Side-chain swaps in an antibody Fv against a flagellar FlbD family protein

The starting design is an antibody Fv modelled against a bacterial flagellar FlbD family protein, lying along one of its strands and against a neighbouring helix. All structures and effects described here are computed and carry no experimental confirmation.

Target: MIELSRLNGKVFFLNHNLIEIFEATPDTVIKLTDGTKYVVRESTAEMLEKIVAFNRQIFAEKTRVE

Starting design: VH: QVQLVQSGAEVKKPGSSVKVSCKASGGSISSSTVSWVRQAPGQGLEWMGWIFQMLGMTNYAQKFQGRVIITADESSNTAYMELNSLKSEDTAVYYCAKSRQNTPNTIRINGFRGAGIWGQGTMVTVSS VL: DIVLTQTPLSLPVSLGDQASISCRSSQSLLDSDGNNRLHWYLQKPGQSPKLLIYKASNRFSGVPDRFSGSGSGTDFTLKISRVEAEDLGVYFCSQLNPDGVITFGAGTKLELK

Predicted starting complex, target first:
């Protein structure tokens, strides 16, 4: 799950594993695999950073197991 | 332009593991999704999972969860599929398939449905 | 999981015939954007699968215009207007469900009479 902001500033959480595509036109539009769409404040670069940061945190927790 | 070349055929015993490699040329293995699909002799296609290495994302078919590990190594431009606890019904040709390259403005994550690039396949035979 | 049912399982033809292959989904593949998440592949003997049609009706790059896809929701059809020898092989439909799971139909073998 990653935290995102709608254009009006409302915060929500999105399961990034369900993302089909995101693209800037010029606002970032996220389409899920079921066809649901969100328009968010985050740029495509910020989307990438949030996804990577979340997954890095999960990976680090798993690799600390002895 | 992009090509995927897979490792050679393997013969395995039940209970062992296999690790199939998929090397990309003319494009990056890590910057788009790479899917793994298998085909038992005379049977249809069966999706196993995908990886999007740049994002640190994987997705596995429920049937293979706990037995399959899909990884990629950006430095060697190679994806891997490891299947553990092999059974005779795992005898199949294993394919890797890649979606098109992403751009800074357009990132496609679940890309198998648009995978136009396939490896040549790797036969894995599991027999006593 | 979404089940894709292809009919027929075997389709004998003569070269130059029109061929029609059906794929039926256990659930609607129409998304809220109006796109159908149904794709068609051809696997020629001894080869890897190749993408023909994506999103029910769009020909992939380099695919001849004798191939066409149609349908919506649960019922989809692939048509070949004039079968050529290079078209022989096994045709698979494929879908991606909202949980990110990919499934394939059992295949339709297009073969000479």
């Amino acid at each position: 799950m990653i935290e995102l902001s709608r254009l009006n500033g409302k915060v929500f959480f999105l399961n990034h594993n369900l993302i089909e595509i995101f693209e800037a036109t010029p606002d970032t539009v996220i389409k899920l695999t079921d066809g649901t769409k969100y328009v968010v404040r985050e740029s495509t670069a910020e989307m990438l950073e949030k996804i990577v940061a979340f997954n890095r945190q999960i990976f680090a927790e798993k690799t600390r197991v002895e | 332009q992009v090509q995927l070349v897979q490792s050679g055929a393997e013969v395995k015993k039940p209970g062992s593991s296999v690790k199939v490699s998929c090397k990309a040329s003319g494009g990056s293995i890590s910057s788009s999704t790479v899917s793994w699909v298998r085909q038992a002799p005379g049977q249809g296609l069966e999706w196993m999972g995908w990886i999007f290495q740049m994002l640190g994302m994987t997705n596995y078919a429920q049937k293979f969860q706990g037995r399959v590990i899909i990884t990629a190594d950006e430095s060697s431009n190679t994806a891997y599929m490891e299947l553990n606890s092999l059974k005779s019904e795992d005898t199949a040709v294993y394919y890797c398939a890649k979606s098109r390259q992403n751009t800074p403005n357009t990132i496609r994550i679940n890309g198998f449905r648009g995978a136009g690039i396939w490896g040549q396949g790797t036969m894995v035979t599991v027999s006593s | 999981d979404i089940v894709l049912t292809q009919t027929p399982l075997s389709l004998p033809v003569s070269l130059g015939d029109q061929a029609s292959i059906s794929c039926r989904s256990s659930q609607s593949l129409l998304d809220s954007d109006g796109n159908n998440r149904l794709h068609w592949y051809l696997q020629k003997p001894g080869q890897s699968p190749k993408l023909l049609i994506y999103k029910a009706s769009n020909r992939f790059s380099g695919v001849p215009d004798r191939f066409s896809g149609s349908g919506s929701g649960t019922d989809f059809t692939l048509k070949i207007s004039r079968v050529e020898a290079e078209d022989l092989g096994v045709y698979f439909c494929s879908q991606l469900n909202p949980d990110g799971v990919i499934t394939f139909g059992a295949g339709t073998k297009l073969e000479l009479k």

Numbering is sequential along each chain. Heavy-chain CDR-H3 pairs backbone to backbone with target Glu20, Phe22 and Ala24, while CDR-H2 meets the helix at target Leu48, Ile51 and Asn55. The light chain forms salt bridges with target Glu20, Lys31 and Lys37. Each variant is made from and compared with the best design so far, called the template.

The first variant combines heavy-chain G56V and light-chain D99H. Gly56 makes a backbone hydrogen bond to target Asn55, and Asp99 grazes target Leu18 and Thr33. The predicted consequence for complex formation is a gain, and both swaps enter the template. Val56 packs against target Asn55, while His99 only brushes target Leu18. Added packing on the helix may help, although neither swap is isolated.

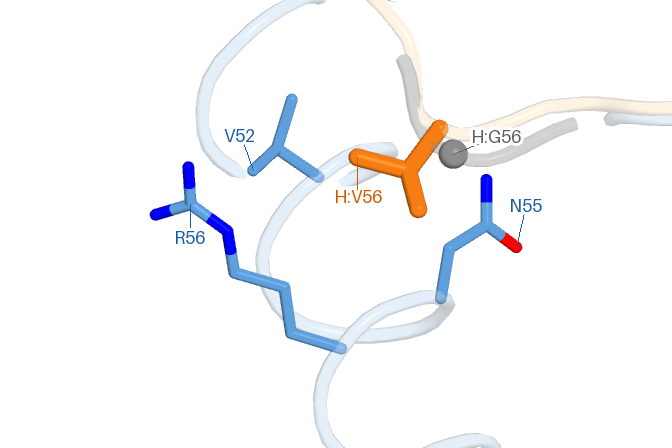
Heavy-chain G56V near target Val52, Asn55 and Arg56, with the old side chain gray, the new one orange and target residues blue. Throughout, dashed lines are the polar contacts of just the one model drawn; a bond that most other predictions lack is treated as absent in the text.

Heavy-chain N105G and F112L alter Asn105, which pairs with the backbone of target Ala24, and Phe112, which rests on target Glu20. Predicted affinity decreases. Gly105 keeps the pairing, but Leu112 makes no lasting contact and heavy-chain Pro104 loses its hydrogen bond to target Thr44. A floppier loop or the missing ring could be responsible.

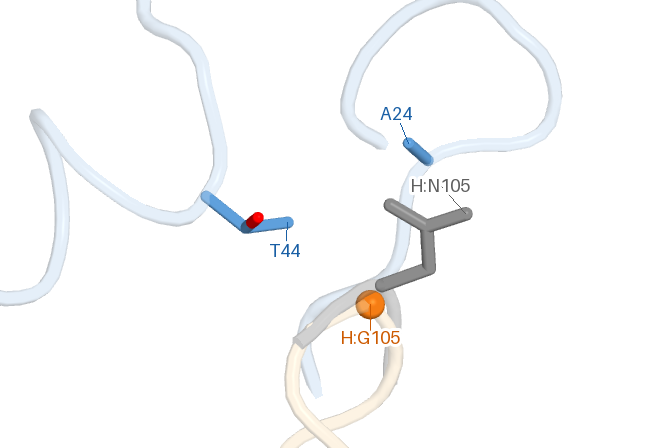
Heavy-chain N105G near target Ala24 and Thr44.

Heavy-chain N105I and N110R change the same Asn105, along with Asn110, which lightly touches target Ile19, Glu20 and Thr33. The modelled complex seems more loosely bound. Ile105 adds packing on target Ala24, and Arg110 bonds to the backbone of target Asn17 and Glu20 and packs on Thr33. These added contacts do not explain the loss.

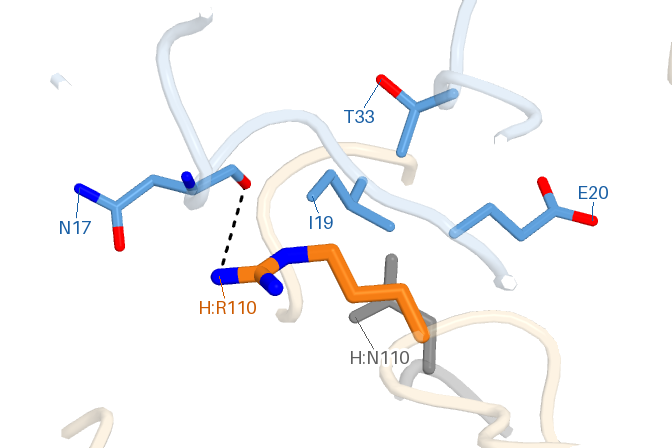
Heavy-chain N110R near target Asn17, Ile19, Glu20 and Thr33.

Heavy-chain N105D, again opposite target Ala24, is paired with light-chain R37Y. Arg37 forms a salt bridge with target Glu20 and holds Thr33 by packing and a hydrogen bond. Against the template, the variant is predicted to bind more weakly. Asp105 keeps the backbone pairing, whereas Tyr37 has no stable contact, making the lost arginine the likelier cause.

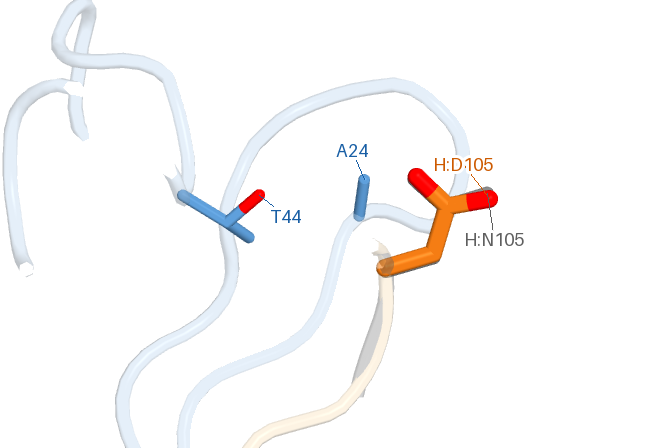
Heavy-chain N105D near target Ala24 and Thr44.

Heavy-chain M57F and I107P replace Met57, which skims target Asn17 and Asn55, and Ile107, which packs on target Phe22 and pairs with its backbone. The computed change in binding is a large decrease, and no reliable pose emerges. Proline lacks an amide hydrogen and may break the strand pairing, though Phe57 could contribute.

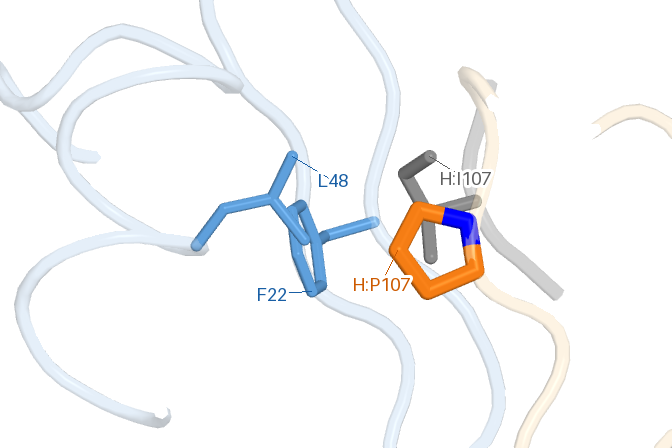
Heavy-chain I107P near target Phe22 and Leu48.

Heavy-chain L55W and P104Q affect Leu55, which packs on target Leu48 and Ile51, and Pro104, whose backbone bonds to target Thr44. The binder is predicted to be far less able to bind, and its placement is uncertain. Tryptophan may crowd the helix, or losing proline may loosen CDR-H3.

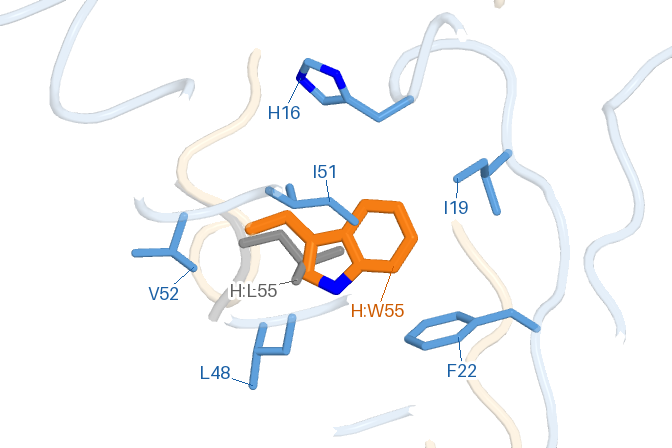
Heavy-chain L55W near target Phe22, Leu48, Ile51 and Val52.

Heavy-chain I109Y accompanies light-chain D33F. Ile109 packs on target Ile19 and pairs with the Glu20 backbone, while Asp33 forms salt bridges with target Lys31 and Lys37. The predicted consequence is a loss. Tyr109 keeps its contacts and also reaches target His16 and Phe22, but Phe33 only packs on target Gly35, and light-chain Asp31 loses its bridge to target Lys31. The forfeited charge pairs plausibly outweigh the additions.

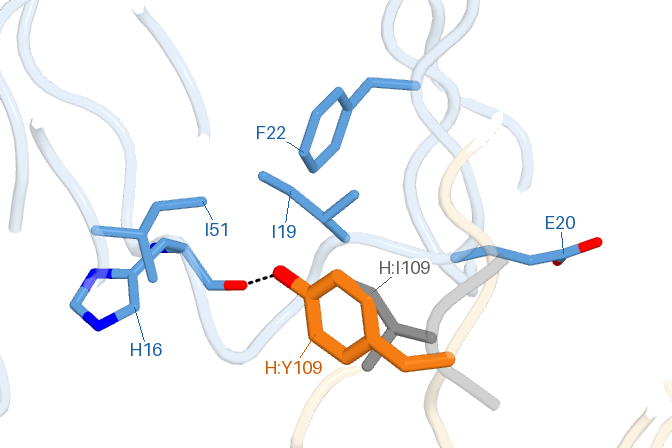
Heavy-chain I109Y near target His16, Ile19, Glu20 and Phe22.

Heavy-chain L55Y and N105H revisit the contacts with target Leu48 and Ile51 and with target Ala24, respectively. Predicted affinity is roughly maintained, and the template stays. Tyr55 extends its packing to target Phe22 and His105 keeps the backbone pairing, but hydrogen bonds to target Glu23 and Thr33 disappear elsewhere. Gains and losses may cancel.

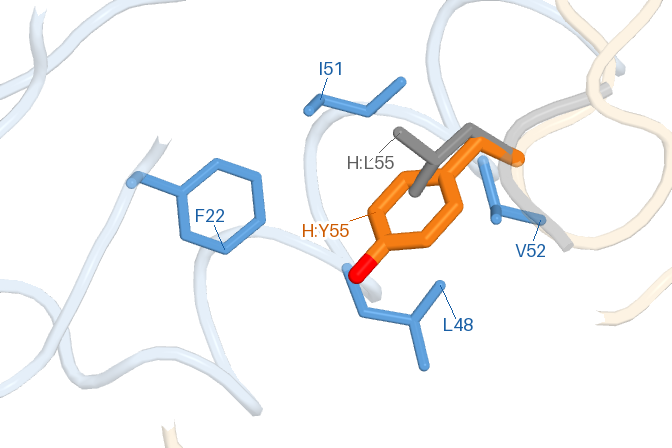
Heavy-chain L55Y near target Phe22, Leu48 and Ile51.

Heavy-chain L55W and N110V alter the leucine on the target helix and the asparagine grazing target Ile19, Glu20 and Thr33. The modelled complex seems far more loosely bound, with no dependable pose. Both Trp55 variants behave this way, suggesting that the site can fit tyrosine but not the larger double ring.

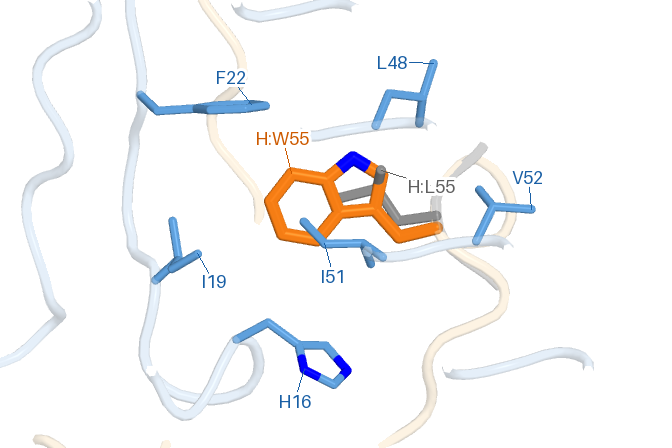
Heavy-chain L55W near target Ile19, Phe22, Leu48 and Ile51.

Heavy-chain T106V and F112Y change Thr106, which packs on target Ile21 and Glu23 and hydrogen-bonds to the latter, and Phe112, on target Glu20. Variant and template are predicted to bind about the same, so neither swap is kept. Both new residues preserve the packing, and the hydrogen bond that valine cannot make appears dispensable here.

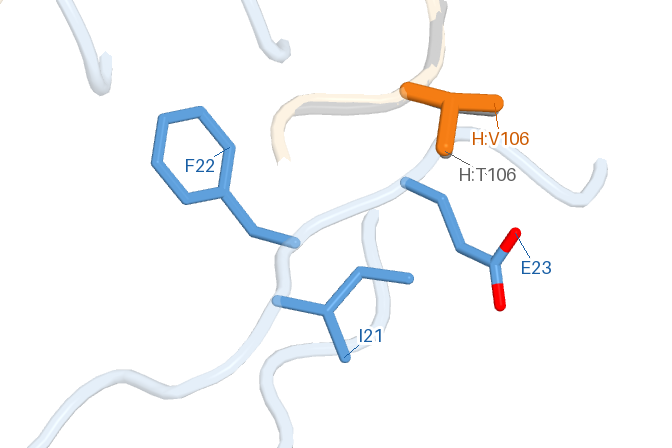
Heavy-chain T106V near target Ile21, Phe22 and Glu23.

Heavy-chain N105D, opposite target Ala24, is next combined with light-chain A56G, at a position without steady target contact. The computed change in binding is essentially none, and the template stands. Asp105 retains the backbone pairing and Gly56 stays clear of the target. This points further to light-chain R37Y as the cause of the earlier loss.

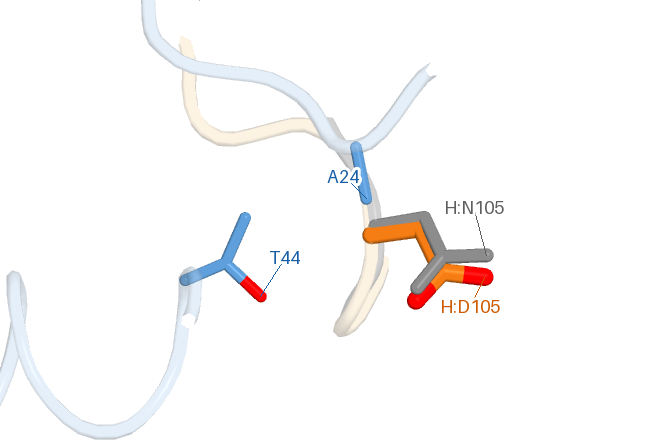
Heavy-chain N105D beside target Ala24 and Thr44.

Heavy-chain T106S and N110R replace the threonine on target Ile21 and Glu23 and the asparagine grazing target Ile19, Glu20 and Thr33. The binder is predicted to be better able to bind, and both swaps join the template. Ser106 sheds the packing but keeps the bond to target Glu23. Arg110 bonds to the target Asn17 backbone and packs on Thr33, while heavy-chain Arg108 gains a salt bridge with target Glu20. These polar contacts may explain the gain, but Arg110 fared worse alongside Ile105, so any benefit seems to depend on context.

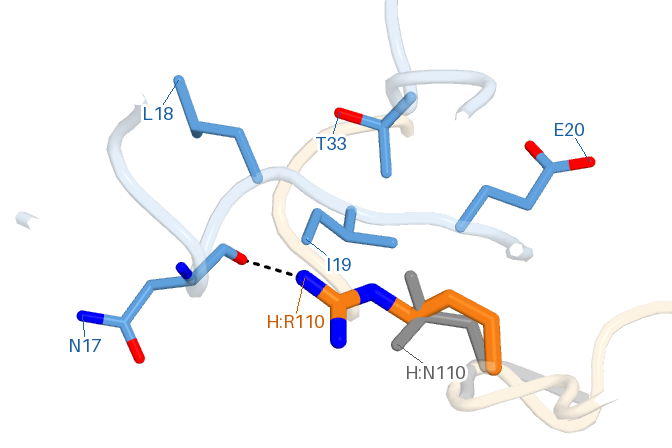
Heavy-chain N110R near target Asn17, Leu18, Ile19, Glu20 and Thr33.

Heavy-chain S106G and light-chain R37Y alter the serine bonded to target Glu23 and the arginine bridging to target Glu20. The predicted consequence is a loss. Both interactions vanish, as does the bond from heavy-chain Pro104 to target Thr44. Since valine managed without the hydroxyl, the missing arginine or glycine's flexibility is the likelier cause.

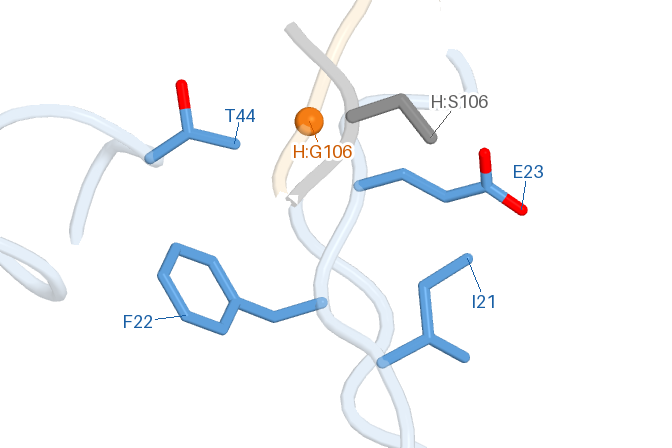
Heavy-chain S106G near target Phe22, Glu23 and Thr44.

Heavy-chain V56P and I109W change Val56, on target Asn55, and Ile109, on target Ile19 and Glu20. Predicted affinity decreases sharply. Pro56 keeps the backbone bond but not the packing, and heavy-chain Leu55 loses contact with target Leu48. Trp109 packs on target Ile19 and Phe22 but no longer pairs with Glu20. Both the helix and strand contacts appear disturbed.

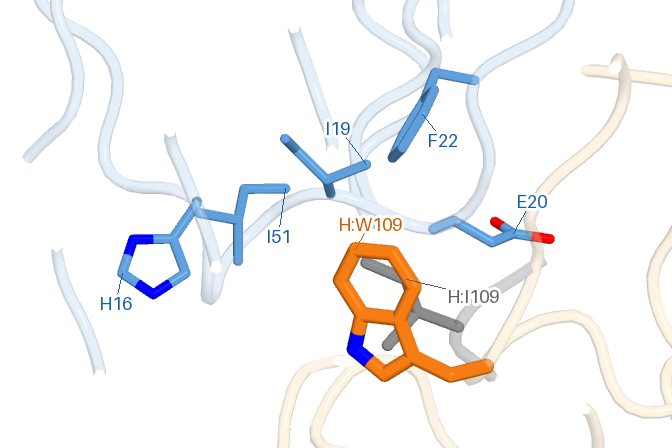
Heavy-chain I109W near target Ile19, Glu20 and Phe22.

Heavy-chain L55Y and I109K replace the leucine on target Leu48 and Ile51 and the isoleucine on target Ile19. The modelled complex seems far more loosely bound and has no trustworthy pose. Because Tyr55 was tolerated earlier, the likelier problem is lysine's charge in a hydrophobic site.

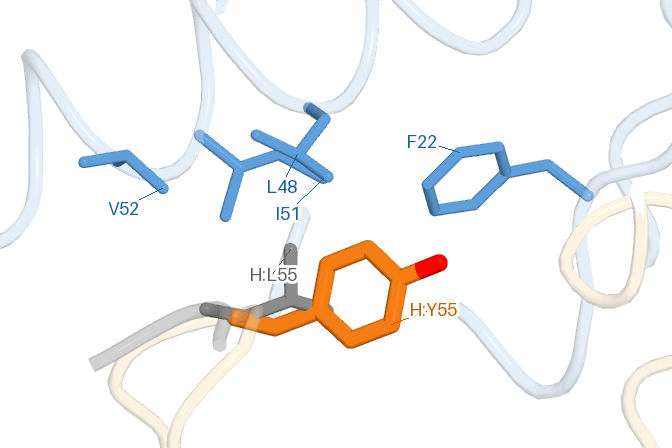
Heavy-chain L55Y, overlaid on the template's pose, near target Phe22, Leu48 and Ile51.

Heavy-chain F52L and Q53P alter two CDR-H2 residues with no steady target contact. Against the template, the variant is predicted to bind more tightly, and both swaps are kept. Neither new residue engages the target, but heavy-chain Val56 gains packing on target Val52 as heavy-chain Met54 leaves target Leu48. The effect is probably indirect, perhaps through loop shape.

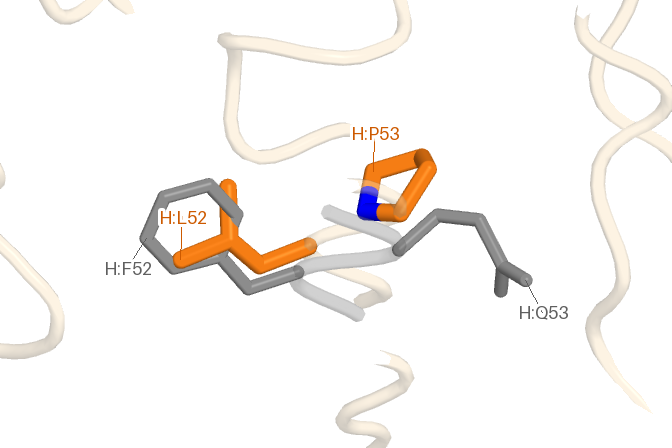
Heavy-chain F52L and Q53P, with no target residue close enough to draw.

This variant is the best overall, with a confidently modelled interface and predicted binding far better than the start. It carries heavy-chain F52L, Q53P, G56V, T106S and N110R, and light-chain D99H.

Final design: VH: QVQLVQSGAEVKKPGSSVKVSCKASGGSISSSTVSWVRQAPGQGLEWMGWILPMLVMTNYAQKFQGRVIITADESSNTAYMELNSLKSEDTAVYYCAKSRQNTPNSIRIRGFRGAGIWGQGTMVTVSS VL: DIVLTQTPLSLPVSLGDQASISCRSSQSLLDSDGNNRLHWYLQKPGQSPKLLIYKASNRFSGVPDRFSGSGSGTDFTLKISRVEAEDLGVYFCSQLNPHGVITFGAGTKLELK

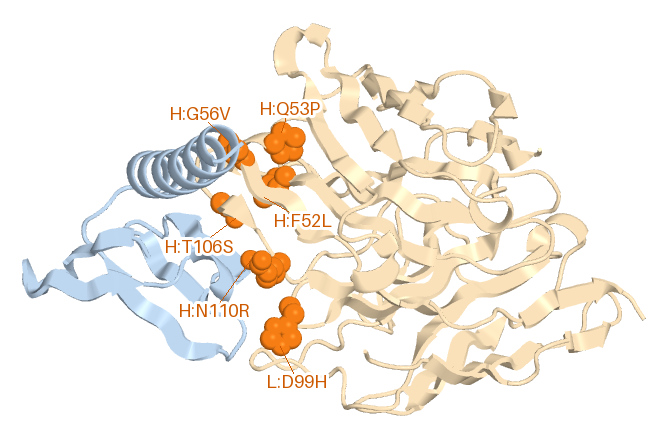
The final complex, with the target pale blue, the binder pale orange and changed side chains as orange spheres.

The predictions favor a CDR-H3 that pairs with the target backbone at Glu20, Phe22 and Ala24, with heavy-chain Ile107 and Ile109 covering target Phe22 and Ile19. Heavy-chain position 105 accepts several polar side chains, and 106 suits a small one. Heavy-chain Arg108 complements target Glu20, Arg110 reaches target Asn17 and Thr33, and light-chain Asp33 pairs with target Lys31. On the target helix, the predictions favor moderate hydrophobic residues such as heavy-chain Leu55 and Val56, with Leu52 and Pro53 nearby. They disfavor heavy-chain tryptophan at 55, proline at 56 or 107, glycine at 105 or 106, and bulk or charge at 109. They also disfavor aromatic replacements for light-chain Asp33 or Arg37, although Arg37 is not among the final design's main contacts. Because every swap came in a pair, these individual preferences remain inferences.